The target here is a DUF1292 domain-containing protein from Bacillota, and the chain shown may be only one domain of it. The site is mostly β-strand with a helix alongside. The strands offer greasy side chains (L7, F17, V19, I48, I56, L58) and the aromatic Y50. Around them lie many acids, among them D26, D27, E29, D52 and D64, and the helix adds L67, K68, I71 and E72.

Target sequence: MTERITLLDEMGNKVEFQVLATFGLDDSEYAALLPVNDLKSSTYLLRIEYDDDGGIILVGIDNDEELKDVIEAYEEIQKERLQ

The binder is a 94-residue minibinder, largely helical, with one short strand. The model finds no trustworthy pose for the starting design, so its contacts can't be read.

Starting binder: NSLNGLSEEELERYRERSARLAAGEDSAKFTLQIIRRIGRRLMRELRKYGPNPEAEEIARLIESEEITPSEIARLLKRLREIVREAKEYYRRNQ

Backbone model:
Amino acid sequence: MTERITLLDEMGNKVEFQVLATFGLDDSEYAALLPVNDLKSSTYLLRIEYDDDGGIILVGIDNDEELKDVIEAYEEIQKERLQ
Amino acid sequence: NSLNGLSEEELERYRERSARLAAGEDSAKFTLQIIRRIGRRLMRELRKYGPNPEAEEIARLIESEEITPSEIARLLKRLREIVREAKEYYRRNQ
């Protein structure tokens, strides 16, 4: 069963996601999320960041080279998960 | 899939580049879900290098109901260090 989480967007609205994957690349951690209320939405690939209190925030990947590396890593994970 | 195989359309499929999403009133639940998922992945990876009692204890603590998100975050950081050290040791001794 795919885990679901509820996050807040920048406007404070609740948005529910399915957690498709979490994975590491180099020294960073990433999550792949899919909005449950928008089946045509793109998969969100976000960097997991930690604050000083041990909480997690998910931040967009705005560096094109990092994003390409992360996409490749995610797609390799999906190939391995074809059960 | 190589980096040379990525099109603009493939990049646009993953285009949520500026998103900043915060855990709302359920911040602790979100943190626990993600950290436990990461911890389970790290343990699966680490076990390829043989048993590690410290890591197994950390994994049990991360799954505990009594631990706070900040305590779990510290334990997860330690677990990542253990995995990194195991990979470095294996690489240098091969």

All poses are computed, and every shift in binding reflects how a structure prediction model scores that variant's interface; nothing here was measured. Each trial mutates the current lead, which is replaced only when a variant is predicted to do better.

Trial 1 is P69Q, in the binder's helix 4. Against the current lead, P69Q is predicted to leave an unchanged binder, so the lead stays. The mutation swaps a rigid, nonpolar residue for a flexible, polar one. Neither version has a reliable pose, so no contact can explain the flat result.

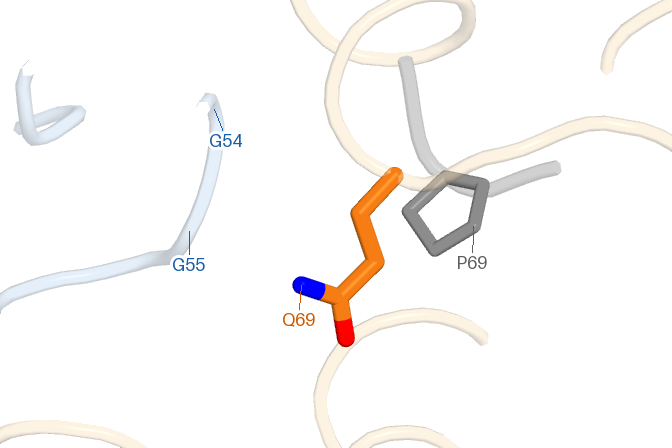
P69Q close-up, with the old side chain in gray, the new one in orange and target residues G54 and G55 in blue. In every panel, a dashed line is a polar contact in that particular model; the text follows the consensus of the predictions, so the two can differ.

Trial 2 pairs Y14H in helix 1 with I38D in helix 2. Following Y14H + I38D, the target is predicted to be bound worse than by the current lead, which is kept. One mutation trades a large aromatic ring for a smaller, more polar one, and the other puts a negative charge where a greasy side chain was. An acid may suit a site this rich in acids poorly, but with no dependable pose on either side that is only a guess, and the two mutations can't be separated.

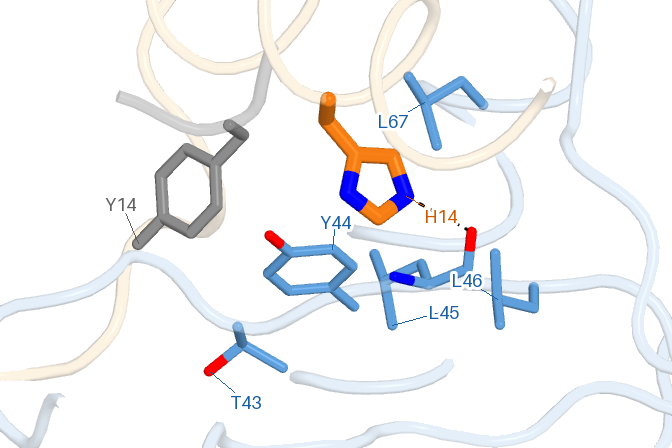
Y14H close-up, the old binder laid onto the new pose, with target residues T43, Y44, L45, L46 and L67.

Trial 3 is R17S, in the loop after helix 1. R17S: predicted binding holds steady versus the current lead, and the lead is unchanged. The mutation removes a long, positively charged side chain and leaves a small polar one. Losing a positive charge near acids could matter, yet neither pose is firm enough to show whether R17 was meeting any.

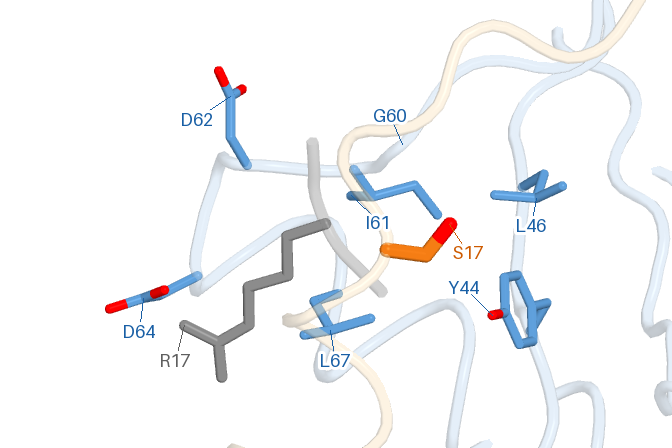
R17S close-up, with target residues Y44, L46, G60, I61, D62, D64 and L67.

Trial 4 is N1T, at the very start of the binder chain. For the N1T variant, the predicted affinity holds steady, and the lead stays put. Both side chains are small, polar and uncharged, so this is a mild change. Again there are no reliable contacts before or after to say more.

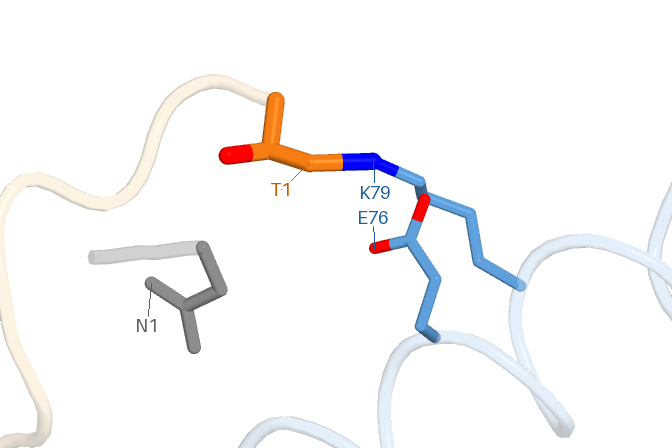
N1T close-up, the old binder laid onto the new pose, with target residues E76 and K79.

Trial 5 combines A19I in a loop, A22V in the binder's strand and S70K in helix 4. For A19I + A22V + S70K, the model expects binding to rise, and this triple mutant becomes the current lead. Contacts can now be read. I19 rests on target Y44, and its backbone hydrogen-bonds with that of G60. V22 pairs backbone to backbone with target L8, and K70 lies against target D53. Larger greasy side chains and an added positive charge plausibly suit this greasy, acidic site, but the trial doesn't show which mutation matters most.

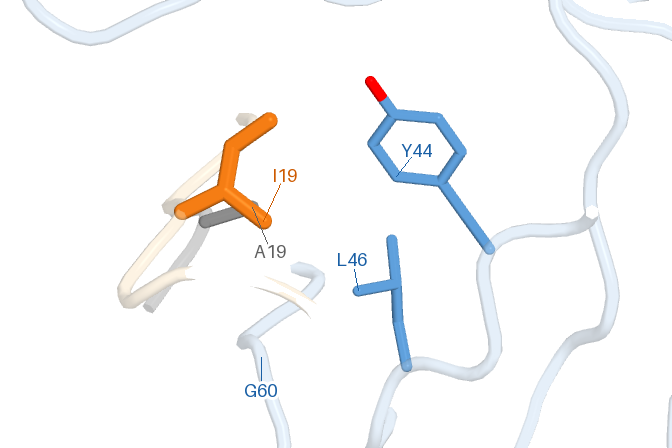
A19I close-up, with target residues Y44, L46 and G60.

Trial 6 is G24L, in the loop between the binder's strand and helix 2. Against the current lead, G24L is predicted to leave a poorer binder, so it is dropped. In the lead, G24 only grazes target L8. With leucine there, the position no longer has a dependable pose. Leucine is far bulkier than glycine, and there may be no room for it.

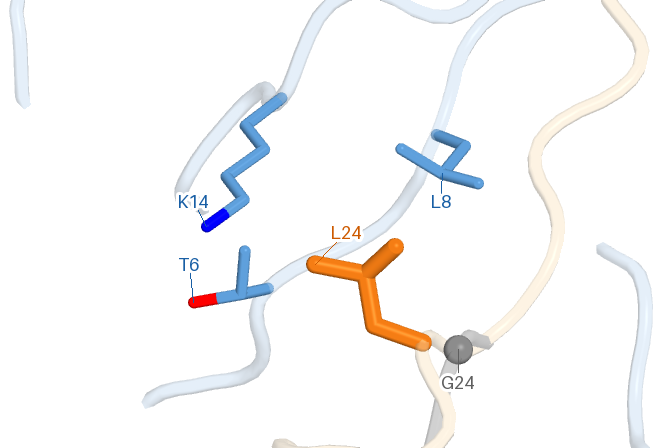
G24L close-up, with target residues T6, L8 and K14.

Trial 7 is E45L, in helix 2. Following E45L, the target is predicted to be bound as well as by the current lead, which stays. Neither the glutamate nor the leucine has a lasting contact with the target. Elsewhere, binder I19 picks up target L46 while binder R13 loses target S42. That small exchange is at least consistent with a flat result.

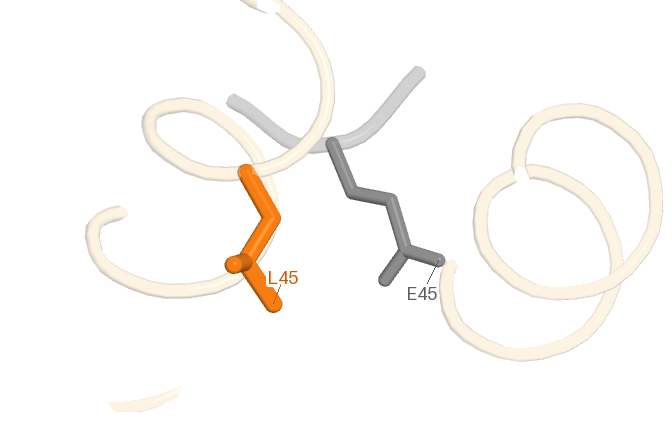
E45L close-up, with no target residue near enough to be drawn.

Trial 8 is T31L, on helix 2. T31L: predicted binding improves over the current lead, and the mutation is carried forward. Threonine already sits against target I56, and leucine keeps that contact. Nearby, I34 gains V19, I35 trades I56 for I48, and I38 gains F23. On the debit side, R41 loses F23 and binder D26 loses its salt bridge with target K14. A larger, fully nonpolar side chain probably suits this greasy patch better.

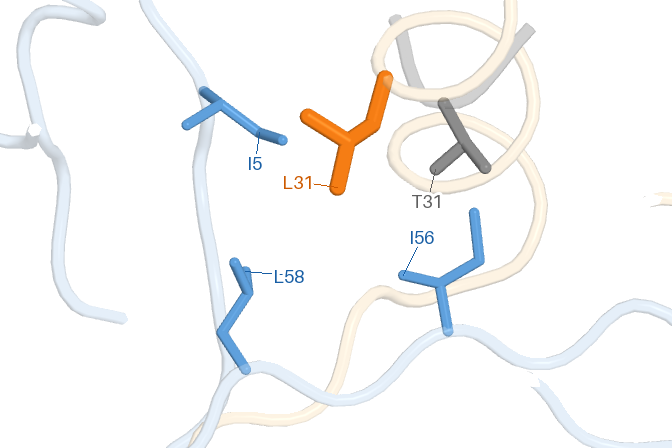
T31L close-up, with target residues I5, I56 and L58.

Trial 9 is R80K, in helix 4. For the R80K variant, the predicted affinity declines, and the lead keeps its arginine. R80 does three things there: it lies on target G24, its side chain hydrogen-bonds to the backbone of D26, and it forms a salt bridge with E29. Lysine keeps only the E29 interaction. The positive charge survives, so the likely cost is the lost contacts with G24 and D26.

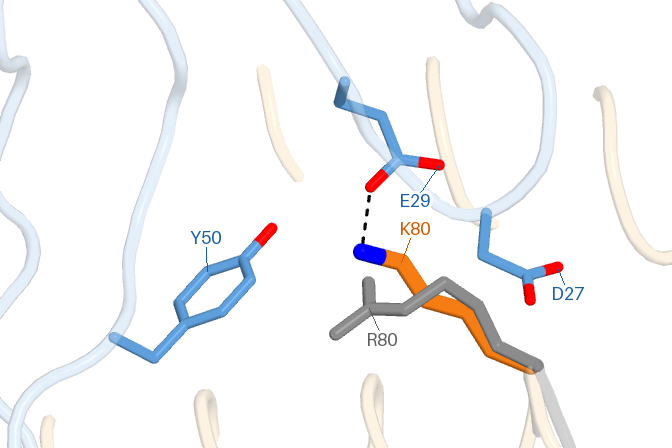
R80K close-up, the old binder laid onto the new pose, with target residues D27, E29 and Y50.

Trial 10 tries R80K again, this time together with E45L. For E45L + R80K, the model expects binding to fall, so neither mutation is kept. K80 again holds the salt bridge with target E29 but loses G24 and the D26 backbone. L45 merely brushes target D26. The contacts lost at position 80 match those lost with R80K alone, which makes that mutation the likelier source of the drop.

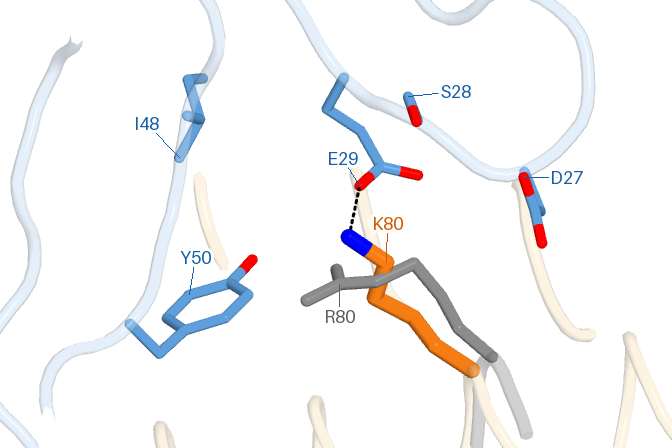
R80K close-up from the E45L + R80K variant, the old binder laid onto the new pose, with target residues D27, S28, E29, I48 and Y50.

Trial 11 joins R15K, in the loop after helix 1, to L21I, in the strand. Against the current lead, R15K + L21I is predicted to leave a far poorer binder, and the lead stands. Before the change, R15 forms a salt bridge with target D64 and lies on L67. L21 reaches L7, D9 and F17, while its backbone hydrogen-bonds with that of L58. Afterward neither position has a reliable pose. Both swaps preserve the general chemistry, so exact side-chain shape may count here, though the pair can't be untangled.

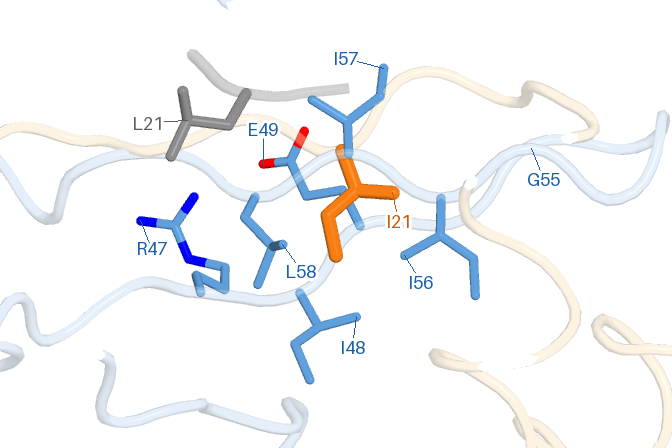
L21I close-up, the variant laid onto the earlier design's pose, with target residues R47, I48, E49, G55, I56, I57 and L58.

Trial 12 combines I19N in a loop with F30E and I38M in helix 2. Following I19N + F30E + I38M, the target is predicted to be bound worse than by the current lead, which is retained. N19 keeps the backbone bond with target G60 but loses Y44. F30 had been resting on E3 and R4, whereas E30 touches I5. M38 holds E29 and gains I48, but gives up T22 and F23. Two of the three mutations put polar or charged groups where greasy ones were, a plausible cause, but the blame can't be divided.

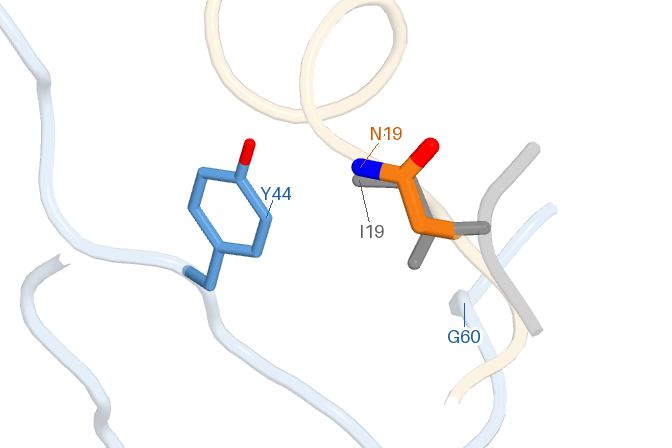
I19N close-up, with target residues Y44 and G60.

Trial 13 is G24S, back in the loop before helix 2. G24S: predicted binding deteriorates versus the current lead, so glycine stays for now. G24 has no lasting target contact, and serine only skims target T6. Farther away, binder P69 loses target G54. The new side chain seems to gain too little to pay for itself, but the contacts don't fully explain the drop.

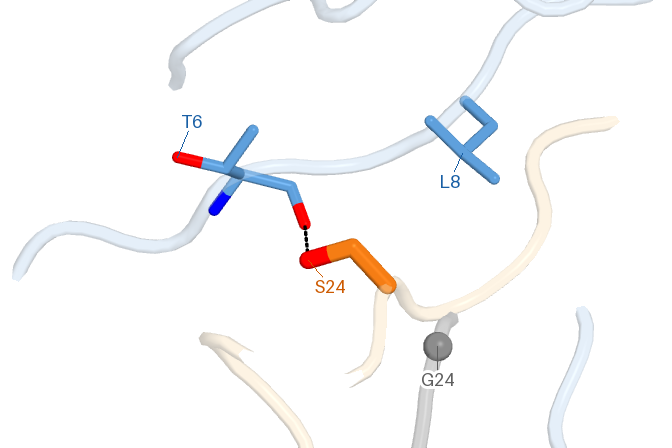
G24S close-up, with target residues T6 and L8.

Trial 14 pairs L21S in the strand with R80V in helix 4. For the L21S + R80V variant, the predicted affinity declines, and the lead is unchanged. The lead's L21 covers target L7, D9 and F17, and its R80 engages G24, D26 and E29. Neither replacement has a dependable pose. Serine is too small and polar to replace leucine's greasy surface, and valine has no charge to offer E29, so either loss could contribute.

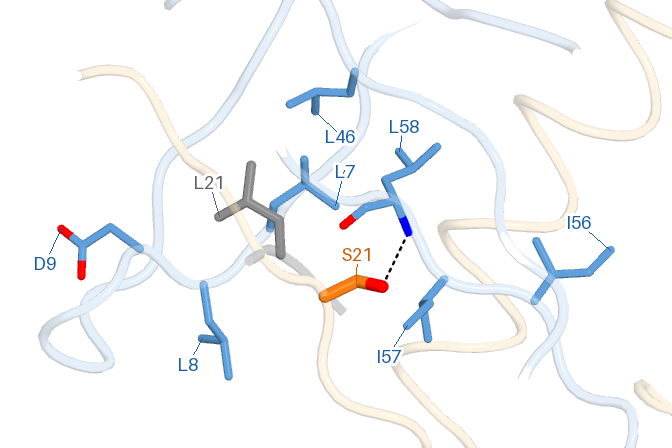
L21S close-up, with target residues L7, L8, D9, L46, I56, I57 and L58.

Trial 15 brings together S18Q in a loop, L31Y in helix 2 and R80K in helix 4. For S18Q + L31Y + R80K, the model expects binding to fall, and the lead remains. S18 has no steady target contact to lose, but L31 gives up target I56, and R80 gives up G24, D26 and E29. None of the three new side chains is placed reliably. R80K is also predicted to hurt by itself, so it may well contribute; the other two shares are unknown.

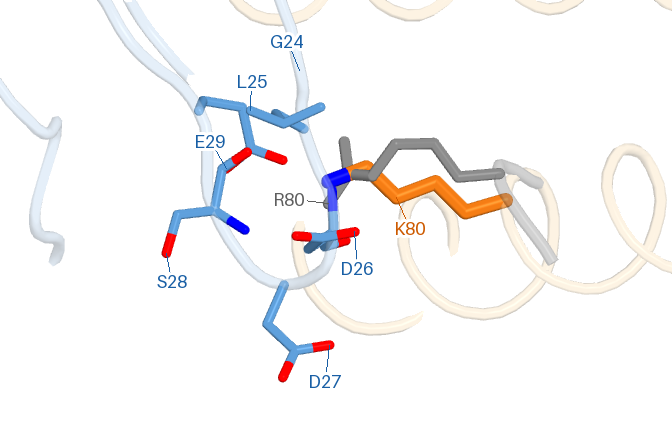
R80K close-up from the S18Q + L31Y + R80K variant, laid onto the earlier design's pose, with target residues G24, L25, D26, D27, S28 and E29.

Trial 16 pairs G24S with I34L, which lies in helix 2. Against the current lead, G24S + I34L is predicted to leave a far better binder, and both mutations are carried forward. S24 still just skims target T6. L34 keeps V19 and T22, lets go of E3, and gains a hydrogen bond from its own backbone to T22. Binder L3 and L11 lose E72 and K68. Because G24S alone on this same lead is predicted to hurt, the gain seems to depend on I34L, though I34L isn't tested by itself.

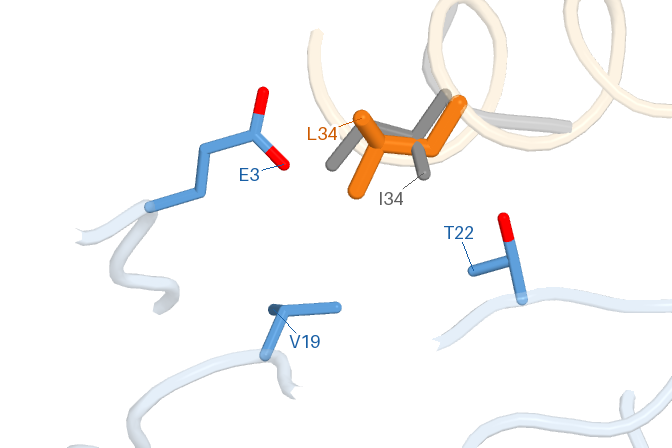
I34L close-up, with target residues E3, V19 and T22.

Trial 17 is A73M, in helix 4. Following A73M, the target is predicted to be bound worse than by the current lead, so alanine stays. Both side chains touch target Y50. With methionine, L11 gains K68 and R20 gains V59, but K70 loses D51 and D52. The longer side chain may be crowding its neighbor K70 away from those acids.

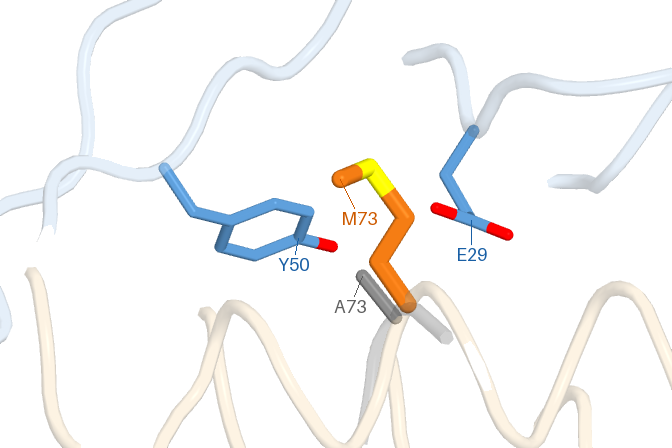
A73M close-up, with target residues E29 and Y50.

Trial 18 is E45L, now tested on the improved lead. E45L: predicted binding improves over the current lead, and leucine is carried forward. Position 45 still has no steady target contact. Elsewhere, L11 regains K68, and the R80 side chain gains a hydrogen bond to the backbone of S28. Any benefit must therefore be indirect, and the contacts don't show how it arises.

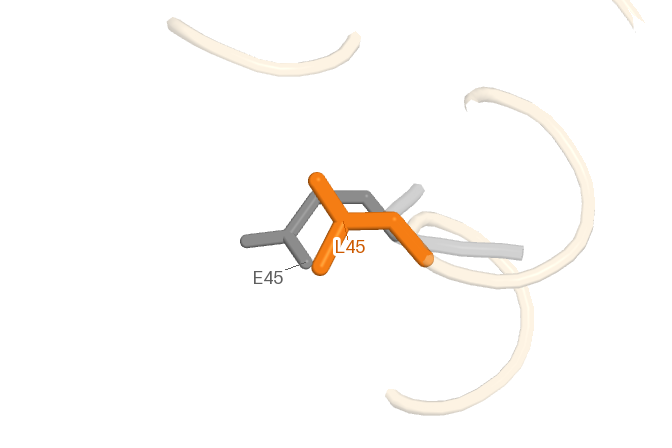
E45L close-up on the newer lead, with no target residue near enough to be drawn.

Trial 19 is A23L, in the loop just after the strand. For the A23L variant, the predicted affinity declines sharply, and the lead keeps its alanine. A23 sits on target I56 and pairs with it backbone to backbone. L23 loses that pairing and only grazes T6 and I56. L6, L31 and R80 each lose a contact as well. The likeliest reading is that leucine is too big for this tight spot.

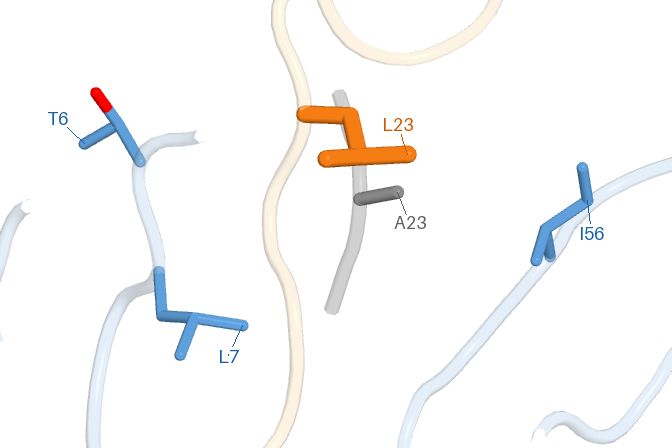
A23L close-up, with target residues T6, L7 and I56.

The overall best is therefore the lead from trial 18, which carries A19I, A22V, G24S, T31L, I34L, E45L and S70K. It is predicted to bind far better than the start, through a confidently modelled interface.

Final binder: NSLNGLSEEELERYRERSIRLVASEDSAKFLLQLIRRIGRRLMRLLRKYGPNPEAEEIARLIESEEITPKEIARLLKRLREIVREAKEYYRRNQ

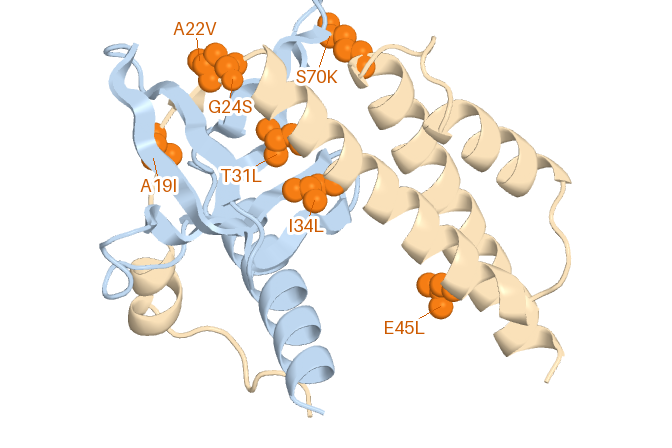
The whole final complex, target in pale blue and binder in pale orange, with the side chains that differ from the start as orange spheres.

So what does this target want from a binder? The predictions favor a greasy face on helix 2, where L31, L34, I35 and I38 cover target I5, V19, T22, F23, I48, Y50 and I56. T31L helps by itself, and I34L helps alongside G24S. Polar or charged swaps on this face appear only in combinations that do worse, so avoiding them is sensible but not proven position by position.

In the strand, L21 looks worth keeping for target L7 and F17, since both variants that change it do worse, each with a second mutation. Its neighbor A23 should stay small: leucine there is strongly disfavored. A73 also does better as alanine than as methionine. At position 24, leucine and serine each hurt when tried alone, and serine is kept only in company with I34L.

Around the edges, the target's acids call for positive charge. R80 is the clearest case, because even lysine is predicted to be worse. R15 and K77 form salt bridges with D64 and D27, and K70 does the same with D52, although R15 was changed only alongside L21, K70 arrived in a group, and K77 was never varied. Finally, E45L shows that a position away from the interface can be neutral in one background and helpful in another, so a flat result is worth retesting once the lead has changed.